Researcher: The target is the HTH TFE/IIEalpha-type domain of transcription factor E from Ignicoccus hospitalis.

Target sequence: PLEELLEFVRSVAGEDGVRVFKELMRYEDISEEQLTETLGMKPNDVRRALYKLERYGLVRNYKIRNENDGTYIYYWYVDRETLN

Starting minibinder: SEEEAAELERKIQENRRIARRLREEVARARSGEDEERLLRELQPYAEAMYAIIRRYNAVVEEIRRAQ

Backbone model:
């Protein structure tokens, strides 16, 4: 059930983790920048939460190169295989 | 292959753009009937997106291990 999942999220990534995880569940994927903007959190707090969640297999990422400027954009998503 | 990864990347970006546009329309829907129609239109894109991302990650991992 969702309540038990969110309590686990809180235990491993804190309240920041719960906020981040709940927002990720609304999208198939989302960039760190968009996630930060939507939540109104500090970028470093979002990044820290994402990596804590990733460490426990709750979220994964992938990156896509922007050919126009050579930068990479990281997209995050909930690892639904792990949740089931 | 790197060609397969590039093709999946394009599909991801296009699918994401469409799905997010539809989600914005859902948020602006003024009636339950419009909302339900839009959610039904969104569903196949959302389901396909997850599958495409998983395949992309598998292909990228395959390329990484070959190096």
């Amino acid at each position: 059930p969702l309540e038990e999942l969110l309590e686990f999220v809180r235990s491993v990534a804190g309240e920041d983790g719960v906020r981040v995880f709940k927002e990720l569940m609304r999208y198939e994927d989302i960039s760190e920048e968009q996630l930060t903007e939507t939540l109104g959190m500090k970028p470093n707090d979002v990044r820290r939460a994402l990596y804590k969640l990733e460490r426990y297999g709750l979220v994964r990422n992938y990156k896509i190169r922007n050919e126009n400027d050579g930068t990479y954009i990281y997209y995050w998503y909930v690892d639904r295989e792990t949740l089931n | 292959s790197e060609e397969e990864a590039a093709e999946l990347e394009r599909k991801i970006q296009e699918n994401r753009r469409i799905a997010r546009r539809l989600r914005e329309e859902v948020a602006r829907a003024r009636s339950g009937e419009d909302e339900e129609r839009l959610l039904r239109e969104l569903q196949p894109y959302a389901e396909a997106m997850y599958a495409i991302i998983r395949r992309y990650n598998a292909v990228v991992e395959e390329i990484r291990r070959a190096q």

Modeller: All structures here are predictions, and the binding outcomes are computed from them rather than measured.

Researcher: Is Y50F+I53H, in the binder's second helix, predicted to improve on the starting design?

Modeller: No, the two are roughly equal. Neither has a reliably placed binding pose, so contacts cannot explain the result. The start remains the running best.

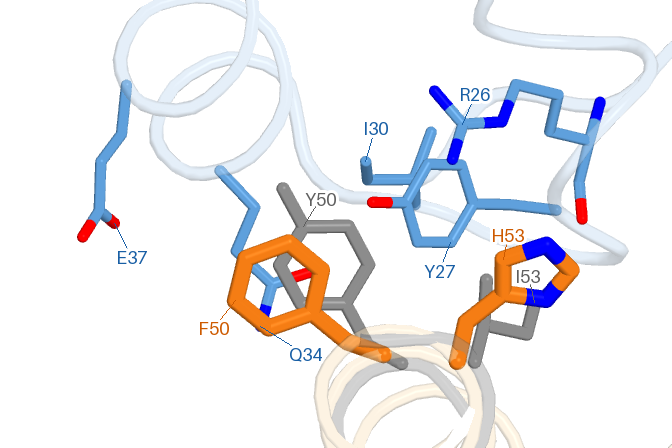
Y50F+I53H near target R26, Y27 and E37, with the old binder laid onto the new pose, old side chains gray, new ones orange and target residues blue. Dashes in these pictures mark polar contacts in a single prediction; the text counts only contacts that most of the models share.

Researcher: Does Y50F+R54K raise, lower or preserve predicted binding?

Modeller: It raises it, and both changes carry forward. A defined pose emerges, with binder F50 against target E28 and R80, and binder K54 forming a salt bridge with target E81. Ring packing and charge pairing plausibly help, though neither change is tested alone.

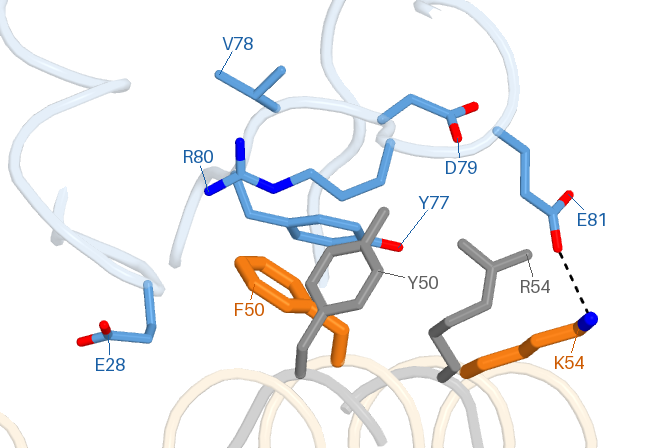
Y50F+R54K with target E28, Y77, R80 and E81.

Researcher: Would R23D+A46R+M49N hurt the binder's modelled grip?

Modeller: Yes, it would weaken it, and the pose becomes uncertain. In the running best, first-helix R23 pairs with target E28 and hydrogen-bonds to the target's R26 backbone, while second-helix A46 and M49 also rest against E28. Aspartate at 23 may turn that charge attraction into repulsion.

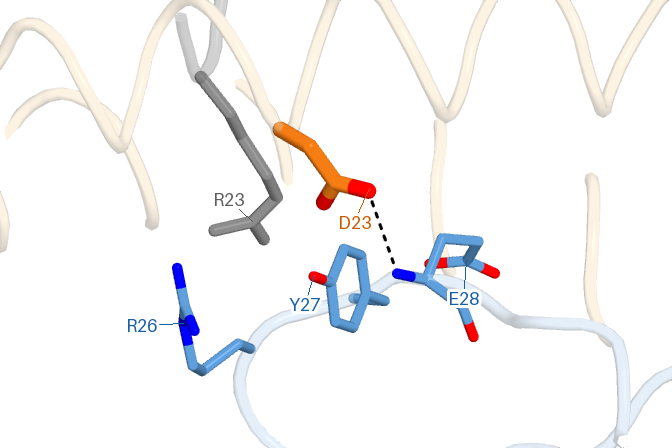
R23D with target R26, Y27 and E28.

Researcher: Would Y56M+N57M outcompete the running best?

Modeller: No, it is predicted to lose heavily, with no dependable pose. On the second helix, binder Y56 lies against target Y62 and hydrogen-bonds to the target's K63 backbone, while binder N57 hydrogen-bonds to target Y77. Methionines offer neither the ring nor comparable polar groups, which may explain the loss.

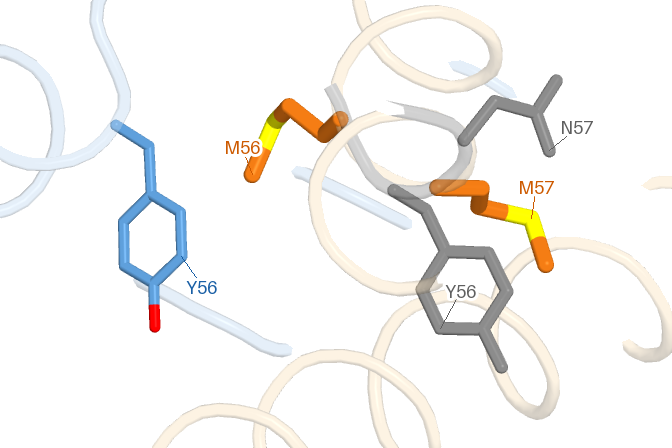
Y56M+N57M near the target's own Y56, with the old binder laid onto the new pose.

Researcher: Is R20Y+N57H predicted to be an improvement?

Modeller: No, a large step backward, and its placement is unclear. Binder R20, in the first helix, contacts target Y27 and holds target D29 through a salt bridge and a bond to its backbone. Tyrosine lacks the charge, and histidine at 57 may be poorly shaped to keep the bond to target Y77.

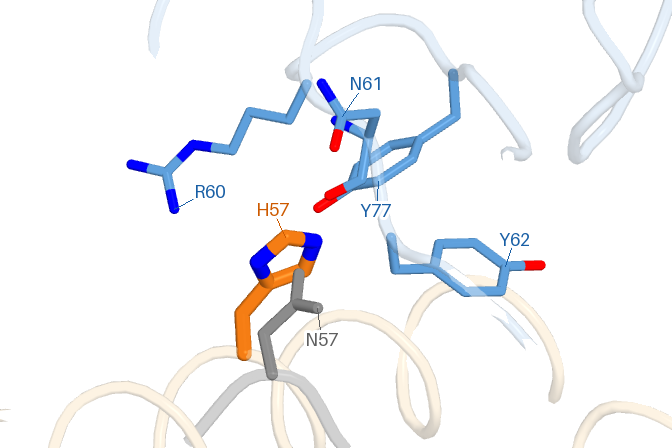
N57H with target R60, N61, Y62 and Y77.

Researcher: Does R23F+A46H+N57Y raise, lower or preserve predicted binding?

Modeller: It lowers it sharply, leaving no trustworthy pose. Rings replace the arginine paired with target E28, the small alanine beside that glutamate, and the asparagine bonded to target Y77. Lost charge and added bulk could both contribute.

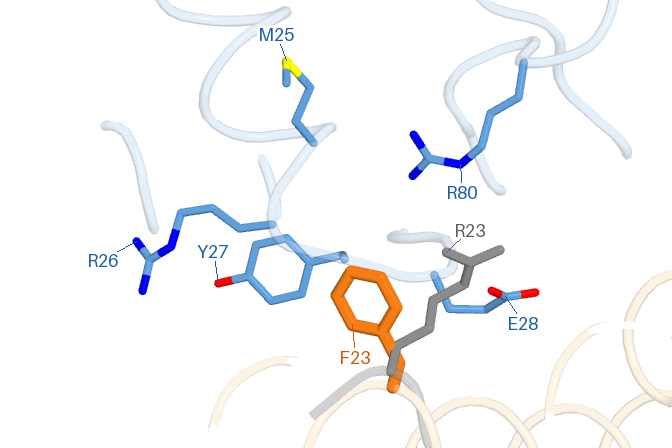
R23F near target R26, Y27 and E28, with the old binder laid onto the new pose.

Researcher: Would F50W+I53L hurt the binder's grip?

Modeller: Yes, binding is expected to weaken, and the pose is unresolved. Binder F50 sits against target E28 and R80, and binder I53 against target Y62 and Y77. Both replacements remain hydrophobic, which suggests that size and shape matter here.

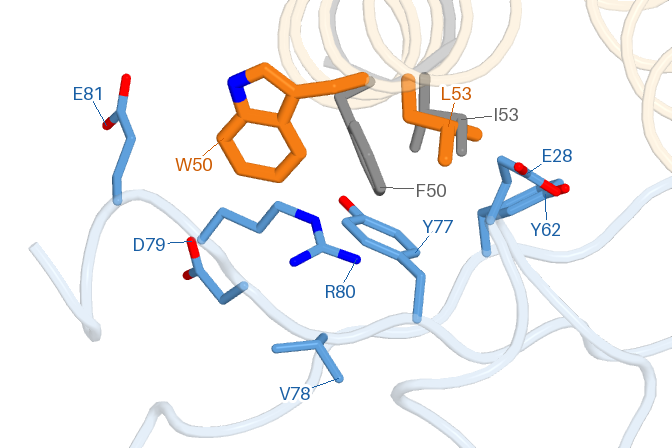
F50W+I53L with target E28, Y62, Y77 and R80.

Researcher: Would M49Q+A51I+K54R outcompete the running best?

Modeller: Plausibly not; they are predicted to be evenly matched, so the running best stays. The pose differs, however. Binder residue 49 trades packing against target E28 for a glancing contact with Y27, and binder residue 54 switches its salt bridge from target E81 to E37. Binder residue 51 has no consistent contact either way.

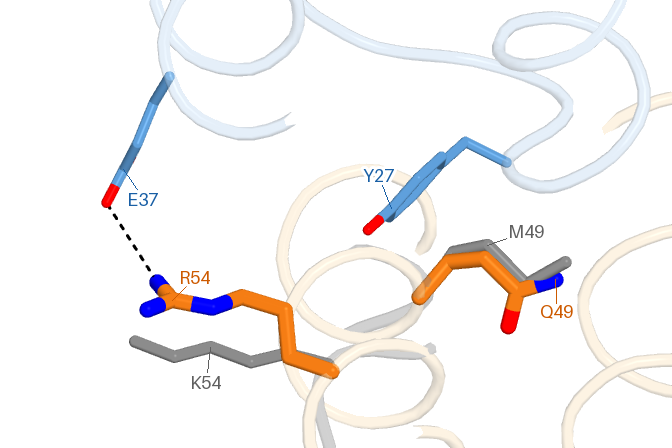
M49Q+K54R near target Y27 and E37, with the old binder laid onto the new pose.

Researcher: Is A46K+N57Q predicted to improve on the running best?

Modeller: Yes, and both changes are kept. Binder K46 rests against target E28, as alanine does. Binder Q57 retains the hydrogen bond to target Y77, adds one to the target's N61 backbone and meets target Y62, while binder F50 gains packing against Y77. Glutamine's extra methylene plausibly gives its amide the reach these strands need, though the lysine may also contribute.

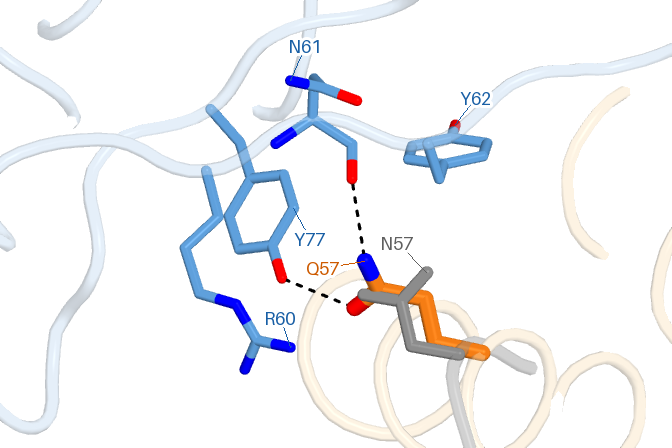
N57Q with target R60, N61, Y62 and Y77.

Researcher: Does Q13M+L42H raise, lower or preserve computed binding?

Modeller: It lowers it. First-helix residue 13 loses faint contact with target I64 and Y75, while second-helix residue 42 goes from brushing target E28 to hydrogen-bonding with it. Costs elsewhere may outweigh that bond: binder K46 nears the similarly charged target R80, binder R20 loses its contacts with target Y27 and the D29 backbone, and binder F50 leaves target Y77.

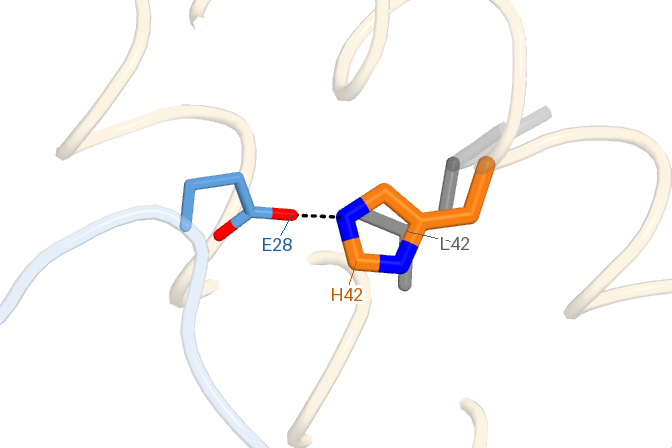
L42H with target E28.

Researcher: Would I12K+K46P+Y56A hurt the modelled grip?

Modeller: Yes, severely, and no clear pose remains. In the running best, first-helix I12 meets target Y62, K46 meets target E28, and Y56 meets target Y62 and I64. A charge at a nonpolar contact, a proline within a helix and a missing ring are all plausible causes.

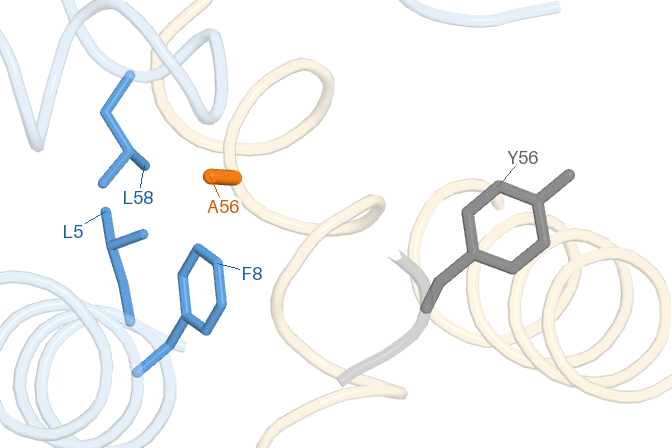
Y56A near target L5, F8 and L58, with the old binder laid onto the new pose.

Researcher: Would L42M+I53H outcompete the running best?

Modeller: No, it is predicted to lose by a wide margin, with its placement uncertain. Binder L42 only grazes target E28, whereas binder I53 nestles against target Y62 and Y77. Polar histidine may suit those rings poorly, making it the likelier cause.

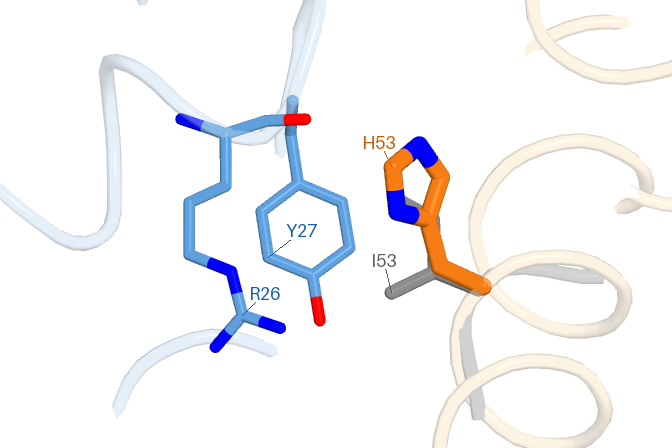
I53H near target R26 and Y27, with the old binder laid onto the new pose.

Researcher: Is E9F+F50D+Q57M a predicted improvement?

Modeller: No, a large step backward, without a reliable pose. First-helix E9 touches target I64 in the running best, but the other changes offer readier explanations. Aspartate removes the ring lying against target Y77 and R80, and methionine cannot reproduce glutamine's hydrogen bonds to target N61 and Y77.

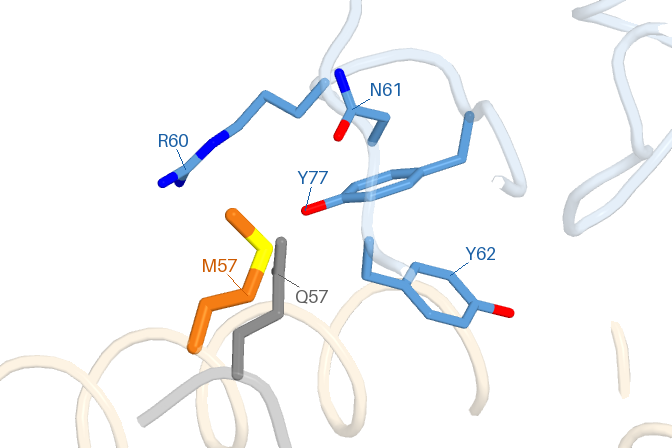
Q57M with target R60, N61, Y62 and Y77.

Researcher: Does E4V+I12K raise, lower or preserve predicted binding?

Modeller: It lowers it greatly, and the pose is again undefined. Binder E4, early in the first helix, has no lasting target contact, so suspicion falls on replacing the isoleucine against target Y62 with charged lysine. An indirect effect of E4V remains possible.

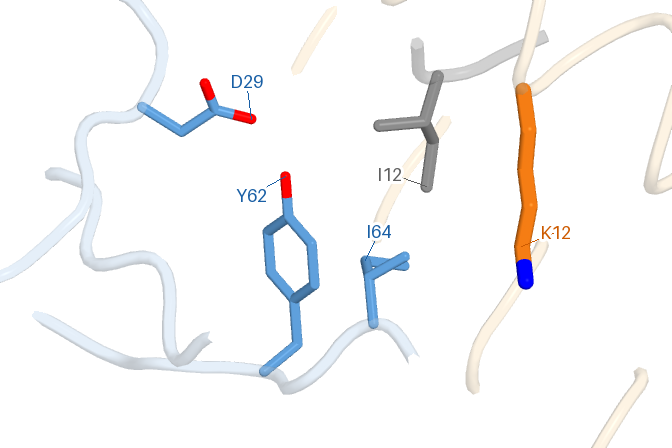
I12K with target D29, Y62 and I64.

Researcher: Would E47D+F50Y+K54R hurt the binder's grip?

Modeller: No, it is predicted to improve it, and all three second-helix changes carry forward. Binder D47 forms a salt bridge with target R80, where E47 has no regular partner. Binder Y50 keeps the packing against target Y77 and R80 and adds hydrogen bonds to target D79 and the R80 backbone, presumably through its hydroxyl. Binder R54 keeps the bridge to target E81 and adds packing against target Y77 and R60, despite the latter's positive charge.

Binder K46 also gains hydrogen bonds to target M25 and R80, while binder E9 leaves target I64. Positions 50 and 54 now hold their starting residues again, so their value seems to depend on their surroundings.

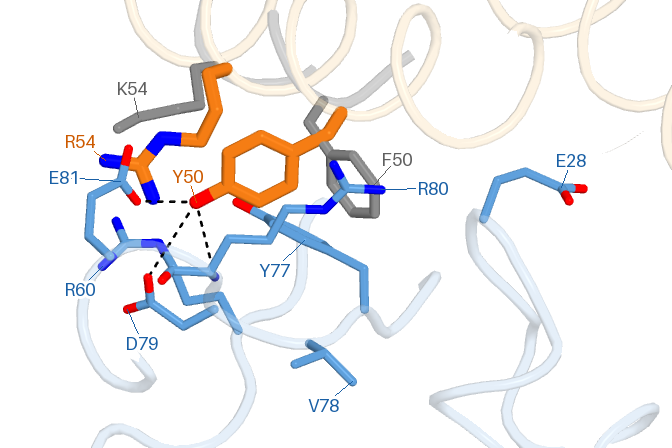
F50Y+K54R with target R60, Y77, D79, R80 and E81.

Researcher: Would Y50F+I53V outcompete the running best?

Modeller: Plausibly not; the predictions look evenly matched, so neither change is kept. Binder F50 loses tyrosine's hydrogen bonds but lies against target Y77, D79, R80 and E81. The smaller V53 gives up target D29 while retaining Y62 and Y77. New contacts, including binder K46 bonding to the target's R26 backbone, may offset the losses.

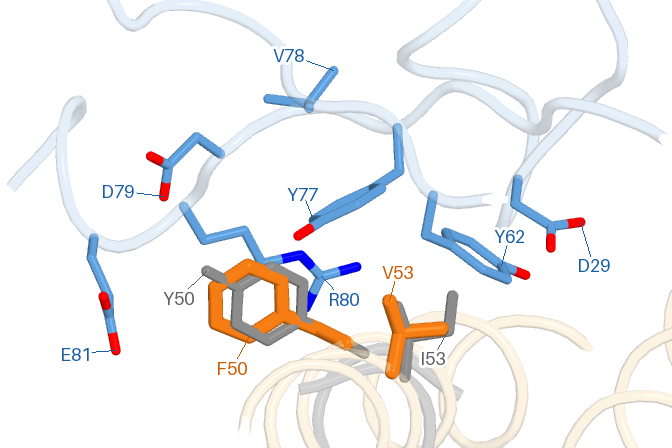
Y50F+I53V with target D29, Y62, Y77, D79 and R80.

Researcher: Is A19Y+R23Y predicted to be an improvement?

Modeller: No, a large step backward. First-helix residue 19 goes from skimming target E28 to hydrogen-bonding with target D29. Binder Y23 still contacts target R26 and Y27, but arginine's salt bridge to target E28 disappears. Binder R54 also loses its bridge to target E81, and binder Y50 its bond to target D79. The new hydrogen bonds apparently cannot compensate.

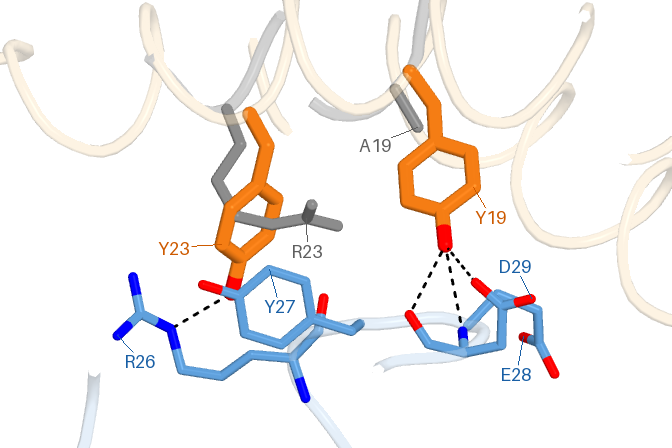
A19Y+R23Y with target R26, Y27, E28 and D29.

Researcher: Does M49Q+A51I raise, lower or preserve predicted binding?

Modeller: It raises it, and both changes are kept. Binder Q49 preserves methionine's packing against target E28 and adds a hydrogen bond to D29, so an amide seems to suit this acidic target loop. Binder I51, like alanine, makes no consistent contact, leaving any contribution unexplained. Binder E9 regains target I64 and binder Y50 bonds to the target's E81 backbone, while binder R23 loses its bond to target R26. The same pair gives no predicted gain alongside K54R in the earlier design, again suggesting that context matters.

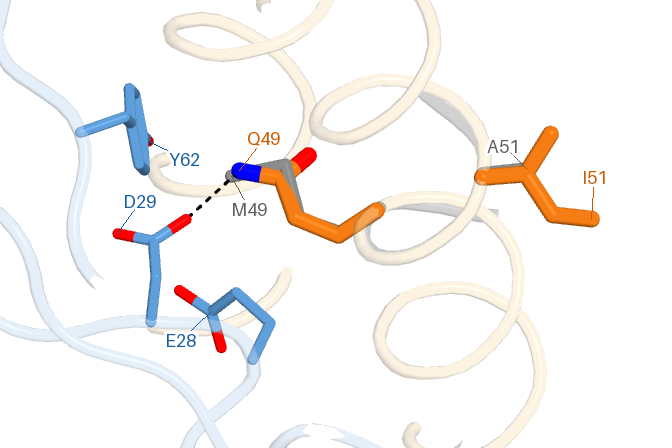
M49Q+A51I with target E28, D29 and Y62.

Researcher: Which design is best overall?

Modeller: The one carrying A46K+E47D+M49Q+A51I+N57Q. It is predicted to bind far better than the start, with a confidently modelled interface.

Final sequence: SEEEAAELERKIQENRRIARRLREEVARARSGEDEERLLRELQPYKDAQYIIIRRYQAVVEEIRRAQ

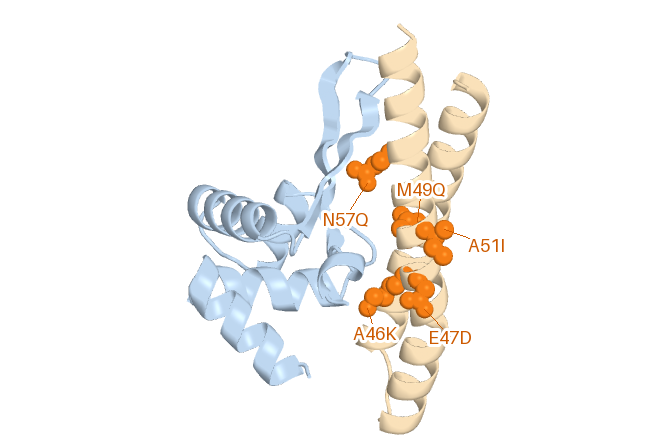
The whole final complex, with the target pale blue, the binder pale orange and side chains that differ from the start as orange spheres.

Researcher: What does this target want from a binder?

Modeller: The predictions favor close packing against target Y62 and Y77, supplied by branched hydrophobic residues at binder positions 12 and 53 and aromatic rings at 50 and 56. Around these, they favor glutamine at 57 to bond with target N61 and Y77, and at 49 to reach target D29. Complementary charges complete the surface: binder R16 and R23 pair with target D29 and E28, binder D47 with target R80, and binder R54 with target E81, while binder K46 lies against target E28.

The predictions disfavor designs that replace binder R23, strip the ring from 56, or put lysine at 12, proline at 46, tryptophan or aspartate at 50, histidine or leucine at 53, or methionine or a ring at 57. Each of those changes comes with others, so its individual cost is an inference.